Scientist: The starting design is a 64-residue minibinder against a BrnT family toxin from Pseudomonadota.

Target: MKFEWDEDKSVRNARKRGLPFEFAVPMFDGPCLEVSDDRQDYGETRIKALGVVSGRVLVCVYTWRGGNRRIISLRKANRKEADEYDRTFPG

Starting design: QSEVYFLGMRFELDENGNPLNDPSKLIDYTKPYIEIFKKYVKYFEDEEAAKKLIEAFEEALKKQ

How does it sit?

Colleague: The structures and binding effects here all come from computation, not measurement. The binder's first helix lays Tyr33, Ile36 and Phe37 around target Phe23, then Tyr40, Tyr43 and the adjoining Phe44 along the target helix bearing Val11, Ala14 and Arg15. In the loop between the binder's first two strands, Leu7 and Gly8 make backbone hydrogen bonds with target Gly18 and Arg17, respectively.

Scientist: Binder Tyr33 rests against target Phe23, Pro26, Val53 and Ser54. Is complex formation favoured or disfavoured by Y33F?

Colleague: Favoured, in the prediction, so this mutant becomes the current lead. The ring keeps all those contacts but the serine, and binder Phe37 gains target Pro20. This largely nonpolar patch probably suits a ring with no hydroxyl to bury.

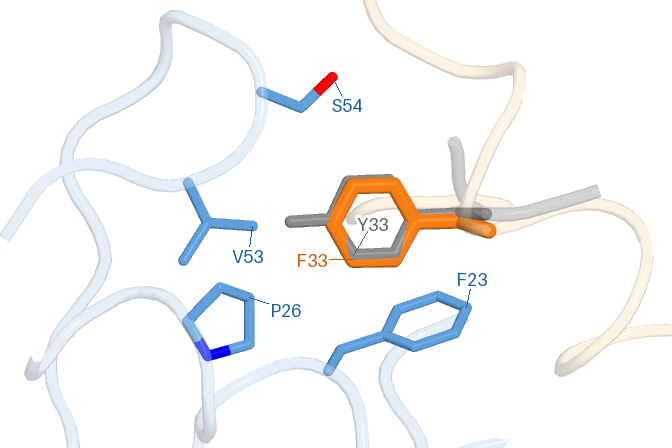
Y33F beside target Phe23, Pro26, Val53 and Ser54, with the old side chain gray, the new one orange and target residues blue. Each close-up shows one of several predicted models, with close polar atoms joined by dashes; only those that persist from model to model count as bonds in the text.

Scientist: Binder Phe6, on the first strand, also touches target Phe23. Would F6L strengthen the grip?

Colleague: No, the predicted grip weakens. Leucine still reaches Phe23, but binder Leu7 loses target Ser54, and binder Phe37 loses target Gly18 and Pro20. The ring may help seat its neighbours.

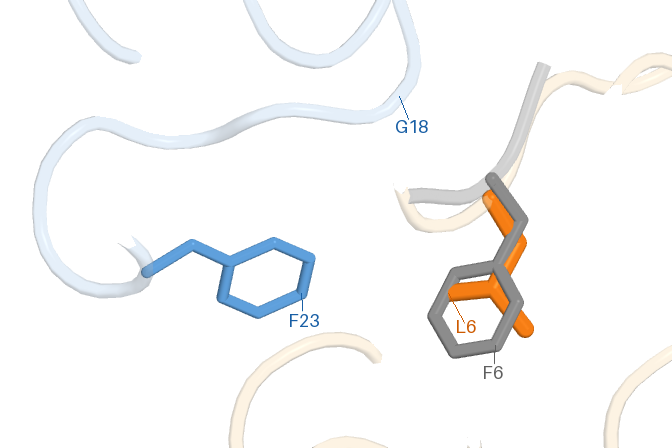
F6L with target Gly18 and Phe23.

Scientist: Binder Phe44, in the loop after the first helix, lies against target Ala14 and Arg15. Predict the outcome of F44T.

Colleague: Complex formation is predicted to be disfavoured. Threonine makes no lasting contact, and although binder Glu45 now meets target Arg15, binder Phe37 loses target Gly18 and Pro20. Threonine is probably too short to replace the ring.

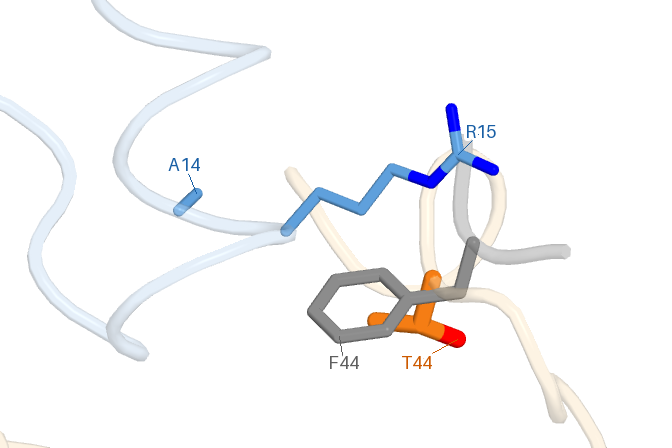
F44T with target Ala14 and Arg15.

Scientist: Back to binder Phe6, against target Phe23. Does F6M favour binding or disfavour it?

Colleague: It strongly disfavours predicted binding. No reliable bound arrangement emerges; perhaps a flexible chain cannot give the support of a flat ring.

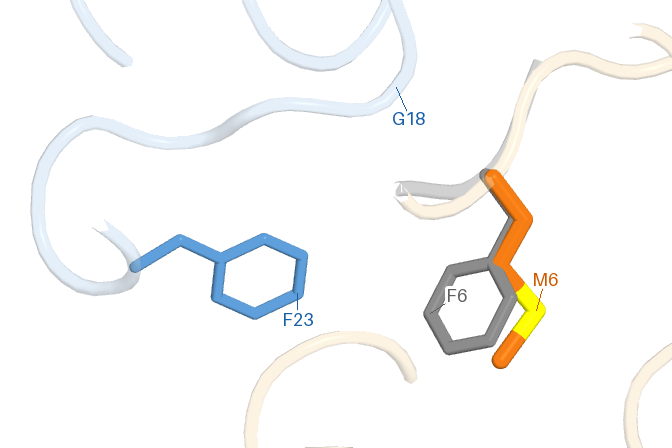
F6M with target Gly18 and Phe23.

Scientist: Is complex formation favoured or disfavoured by F44K, replacing the binder's ring over target Ala14 and Arg15?

Colleague: Heavily disfavoured, as modelled. The binder's placement is uncertain, but putting a positive charge near an arginine while removing the ring is a plausible cause.

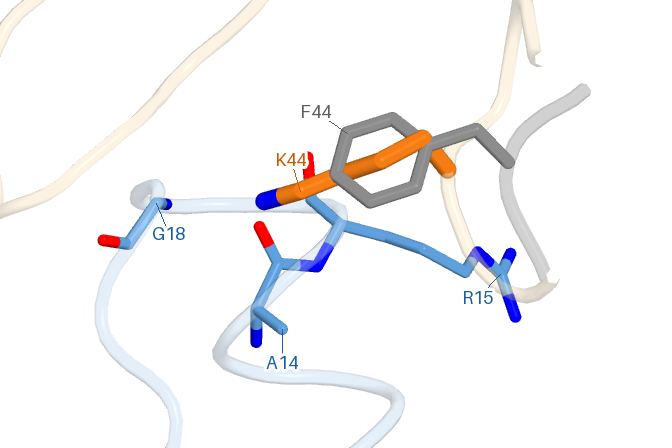
F44K laid onto the earlier design's pose, with target Ala14, Arg15 and Gly18.

Scientist: Binder Tyr5, on the first strand, leans on target Arg17. Would Y5D strengthen the grip?

Colleague: No, it is expected to weaken, with no dependable pose. Aspartate could in principle pair with arginine, but it offers little packing surface and generally suits strands poorly, which may matter more.

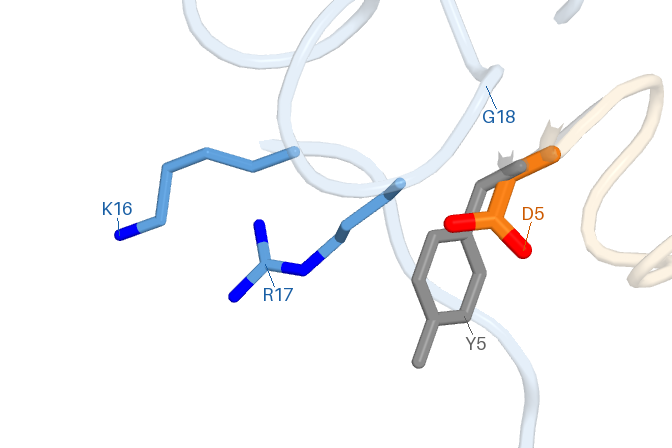
Y5D with target Lys16, Arg17 and Gly18.

Scientist: Binder Leu7 bonds to the backbone of target Gly18 and touches target Phe23 and Ser54. What is the prediction for L7K?

Colleague: Complex formation is predicted to be strongly disfavoured. The new contacts cannot be assigned confidently, though a charge beside target Phe23 is probably costly.

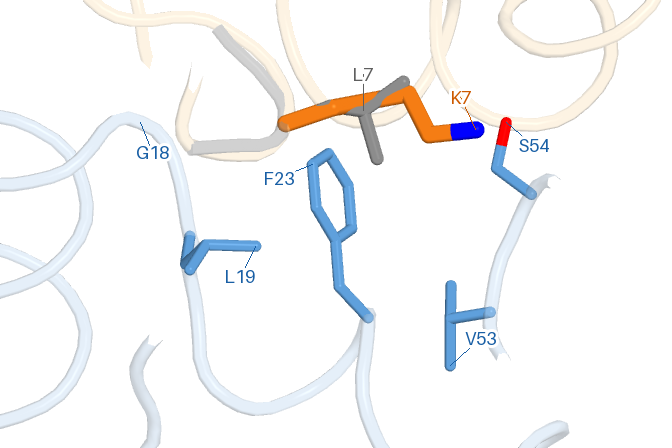
L7K laid onto the earlier design's pose, with target Gly18, Leu19, Phe23, Val53 and Ser54.

Scientist: Binder Tyr29, just before the first helix, touches target Ser54 and Gly55, and its backbone hydrogen-bonds to that serine. Does Y29G favour binding or disfavour it?

Colleague: It favours computed binding and joins Y33F in the current lead. Glycine only grazes target Ser54, so contacts don't explain the gain. It may let the loop adopt a more comfortable backbone shape.

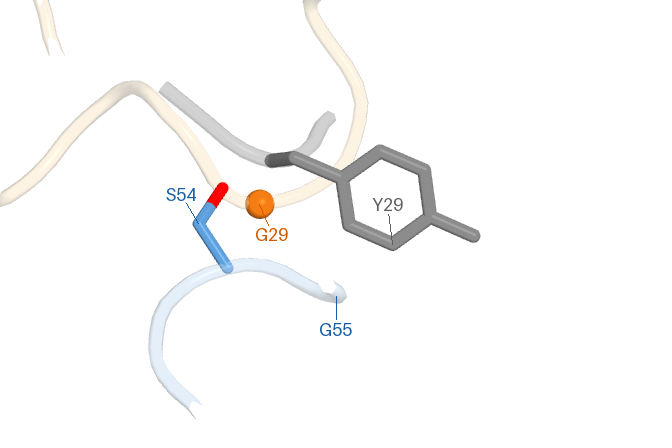
Y29G with target Ser54 and Gly55.

Scientist: Take binder Leu7 again, beside target Gly18, Phe23 and Ser54. Is complex formation favoured or disfavoured by L7V?

Colleague: Disfavoured, by prediction. Valine keeps the backbone bond and the contact with target Phe23 but misses Ser54, suggesting that leucine's reach matters.

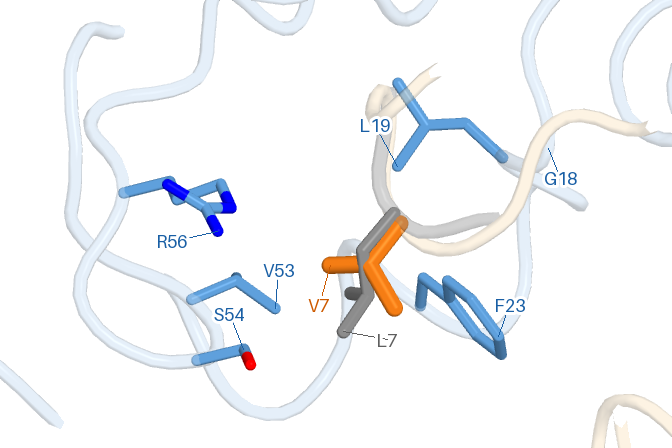
L7V with target Gly18, Leu19, Phe23, Val53, Ser54 and Arg56.

Scientist: Binder Gly29 hardly meets target Ser54. Would G29A strengthen the grip?

Colleague: No, the modelled grip weakens, although alanine restores both the packing and the backbone hydrogen bond to that serine. Glycine outdoing both tyrosine and alanine suggests backbone freedom is worth more than those contacts.

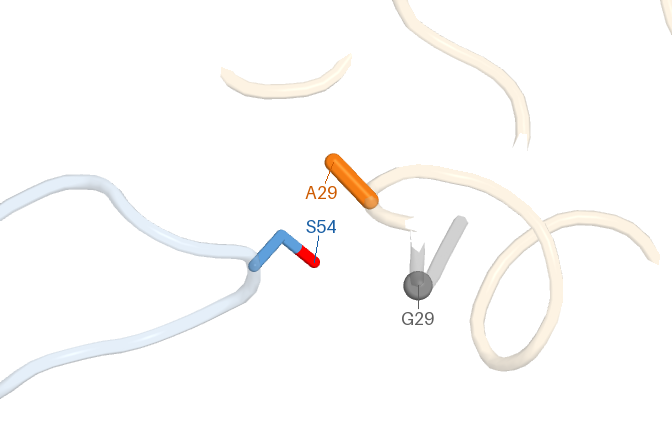
G29A with target Ser54.

Scientist: Binder Phe6 still sits against target Phe23. Predict the outcome of F6L now that the current lead carries Gly29.

Colleague: Complex formation is predicted to be greatly disfavoured. Leucine again touches target Phe23, while binder Phe37 loses target Pro20. Taken with the methionine mutant, this suggests the position needs aromatic shape as well as hydrophobicity.

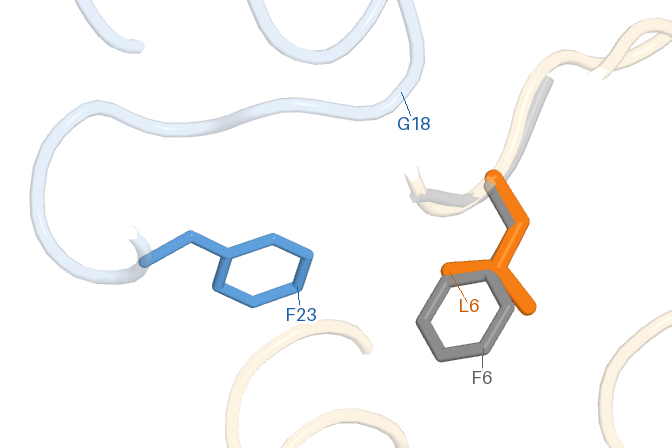
F6L with target Gly18 and Phe23.

Scientist: Binder Tyr43, late in the first helix, touches target Val11, and its backbone now hydrogen-bonds to target Arg15. Does Y43V favour binding or disfavour it?

Colleague: It disfavours predicted binding. Valine keeps the contact with target Val11, but the hydrogen bond goes. Its branching close to the backbone may suit this helix poorly.

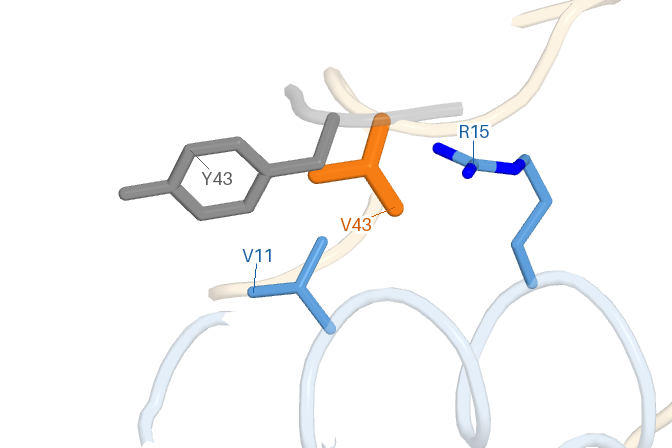
Y43V with target Val11 and Arg15.

Scientist: Is complex formation favoured or disfavoured by L7A, at the binder leucine contacting target Gly18, Phe23 and Ser54?

Colleague: Disfavoured, as computed. Alanine retains only the backbone bond, and binder Phe37 loses target Pro20 and Phe23. Like the valine and lysine mutants, it points to a need for a sizeable nonpolar side chain.

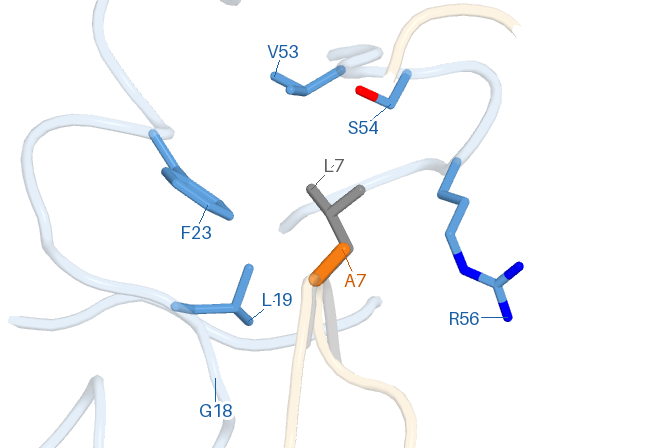
L7A with target Gly18, Leu19, Phe23, Val53, Ser54 and Arg56.

Scientist: Would F44Y, adding a hydroxyl to the binder's ring on target Ala14 and Arg15, strengthen the grip?

Colleague: No, a weaker grip is predicted. Tyrosine keeps both contacts and adds a hydrogen bond to the backbone of target Ala14, but binder Phe37 loses target Gly18, Pro20 and Phe23. Accommodating the hydroxyl may shift the binder's helix.

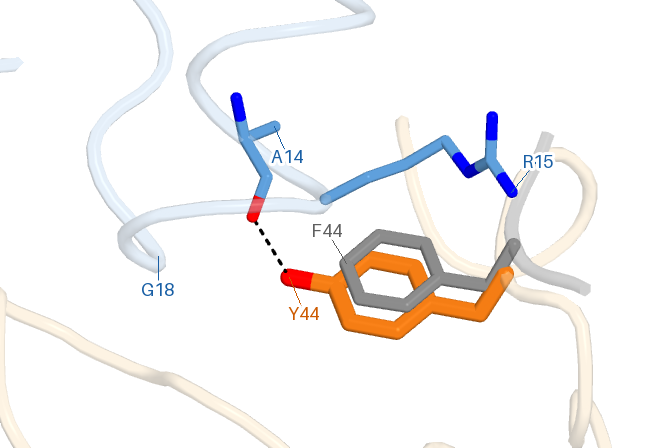
F44Y with target Ala14, Arg15 and Gly18.

Scientist: Binder Phe37 itself sits mid-helix, against target Gly18, Pro20 and Phe23. Predict the outcome of F37V.

Colleague: Complex formation is predicted to be sharply disfavoured, with no trustworthy placement. Valine probably leaves a gap in the middle of the interface.

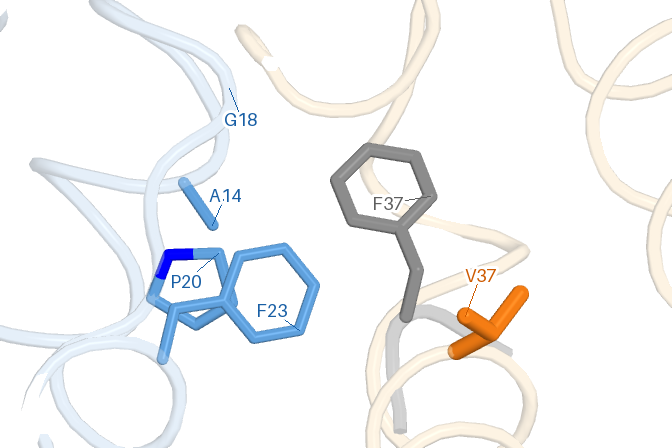
F37V with target Ala14, Gly18, Pro20 and Phe23.

Scientist: Binder Pro23 lies in a loop without steady target contact, binder Phe37 meets target Gly18, Pro20 and Phe23, and binder Tyr43 meets target Val11 and Arg15. Does P23I+F37Y+Y43L favour binding or disfavour it?

Colleague: It greatly favours predicted binding, and all three changes enter the current lead. Binder Ile23 makes no steady contact, and Tyr37 only brushes target Ala14, Gly18 and Phe23. Binder Leu43 keeps target Val11 without the bond to Arg15, so that bond looks dispensable. Binder Tyr40 gains target Glu7 and Ser10. The helix may settle differently, and leucine generally suits helices better than valine, but no single change can be credited.

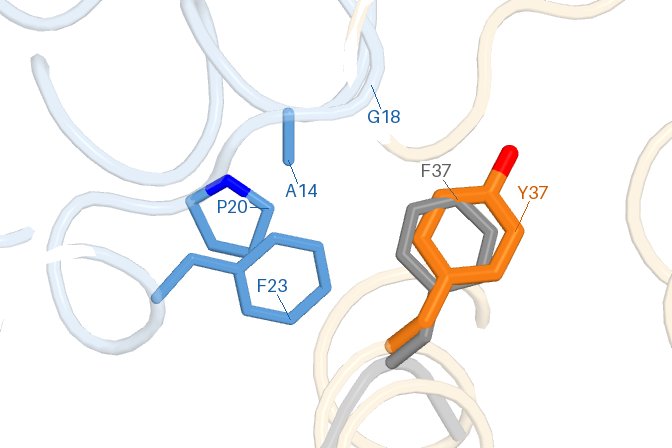
F37Y with target Ala14, Gly18, Pro20 and Phe23.

Scientist: Binder Thr30, in the first helix, skims target Ser54, while binder Asn21 in a loop and Leu61 in the second helix have no lasting target contact. Is complex formation favoured or disfavoured by N21Q+T30V+L61E?

Colleague: Disfavoured, in the prediction. Contacts at those positions stay much the same. Binder Gly29 gains a backbone hydrogen bond to target Ser54, and binder Tyr5 loses a contact it had with target Lys16. Which change is responsible is unclear.

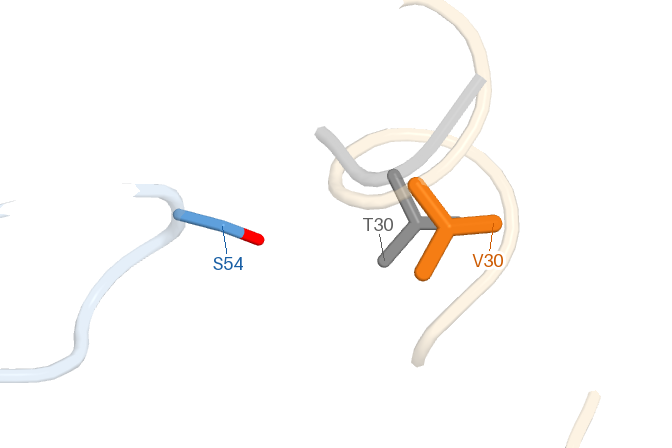
T30V with target Ser54.

Scientist: Binder Ser2, on the first strand, has no steady partner on the target. Would S2K strengthen the grip?

Colleague: No, predicted binding stays roughly where it was, and the current lead keeps serine. Lysine finds no partner either, probably being too far away.

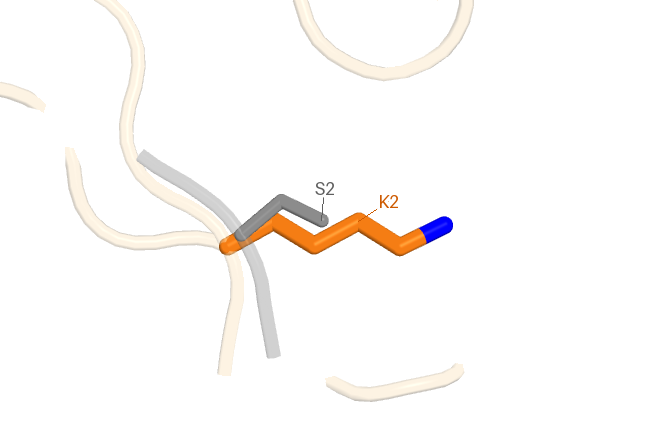
S2K, with no target residue close enough to draw.

Scientist: Binder Glu47, in the second helix, also lacks a steady target contact. Predict the outcome of E47A.

Colleague: Complex formation is predicted to be favoured, and the change is kept. Alanine stays off the target, and binder Tyr40 loses its packing and hydrogen bond with target Glu7, so contacts don't account for the gain. Alanine might stabilise the helix or relieve charge repulsion.

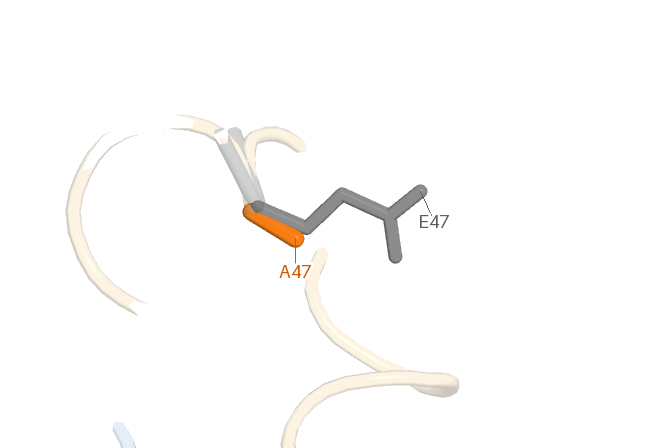
E47A, with no target residue close enough to draw.

Scientist: Which design comes out best overall?

Colleague: The one carrying P23I+Y29G+Y33F+F37Y+Y43L+E47A. It is predicted to bind far better than the start, with a confidently modelled interface.

Final design: QSEVYFLGMRFELDENGNPLNDISKLIDGTKPFIEIYKKYVKLFEDAEAAKKLIEAFEEALKKQ

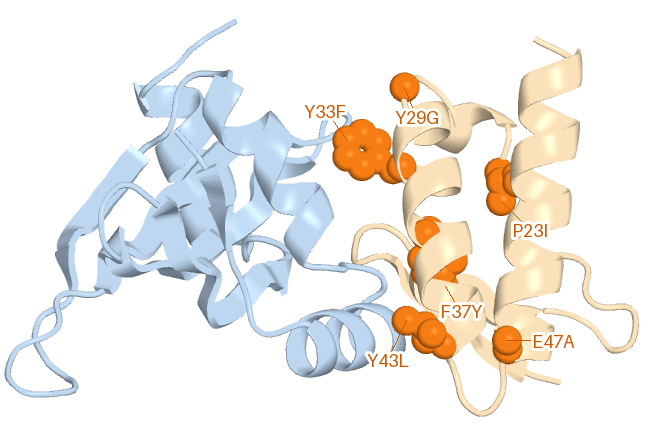
The whole final complex, with the target pale blue, the binder pale orange and side chains that differ from the start as orange spheres.

Scientist: What does this target want from a binder?

Colleague: The predictions favour nonpolar cover around target Phe23: from the binder, an aromatic ring at 6, leucine at 7 and phenylalanine at 33, with Ile36 alongside. The backbones of binder Leu7 and Gly8 pair with target Gly18 and Arg17, while binder Tyr5 lies on target Lys16 and Arg17. Along the target's helix, binder Tyr40 hydrogen-bonds to target Ser10, binder Leu43 covers target Val11, and binder Phe44 covers target Ala14 and Arg15. The predictions also favour glycine at binder position 29 and a large ring at 37, though neither ends up making firm contact.

They argue against charges at binder positions 5, 7 and 44, smaller side chains at 6, 7, 37 and 44, valine at 43 and a hydroxyl at 44. An added hydrogen bond is not reason enough to keep a change: F44Y and G29A each gain one, yet both weaken predicted binding.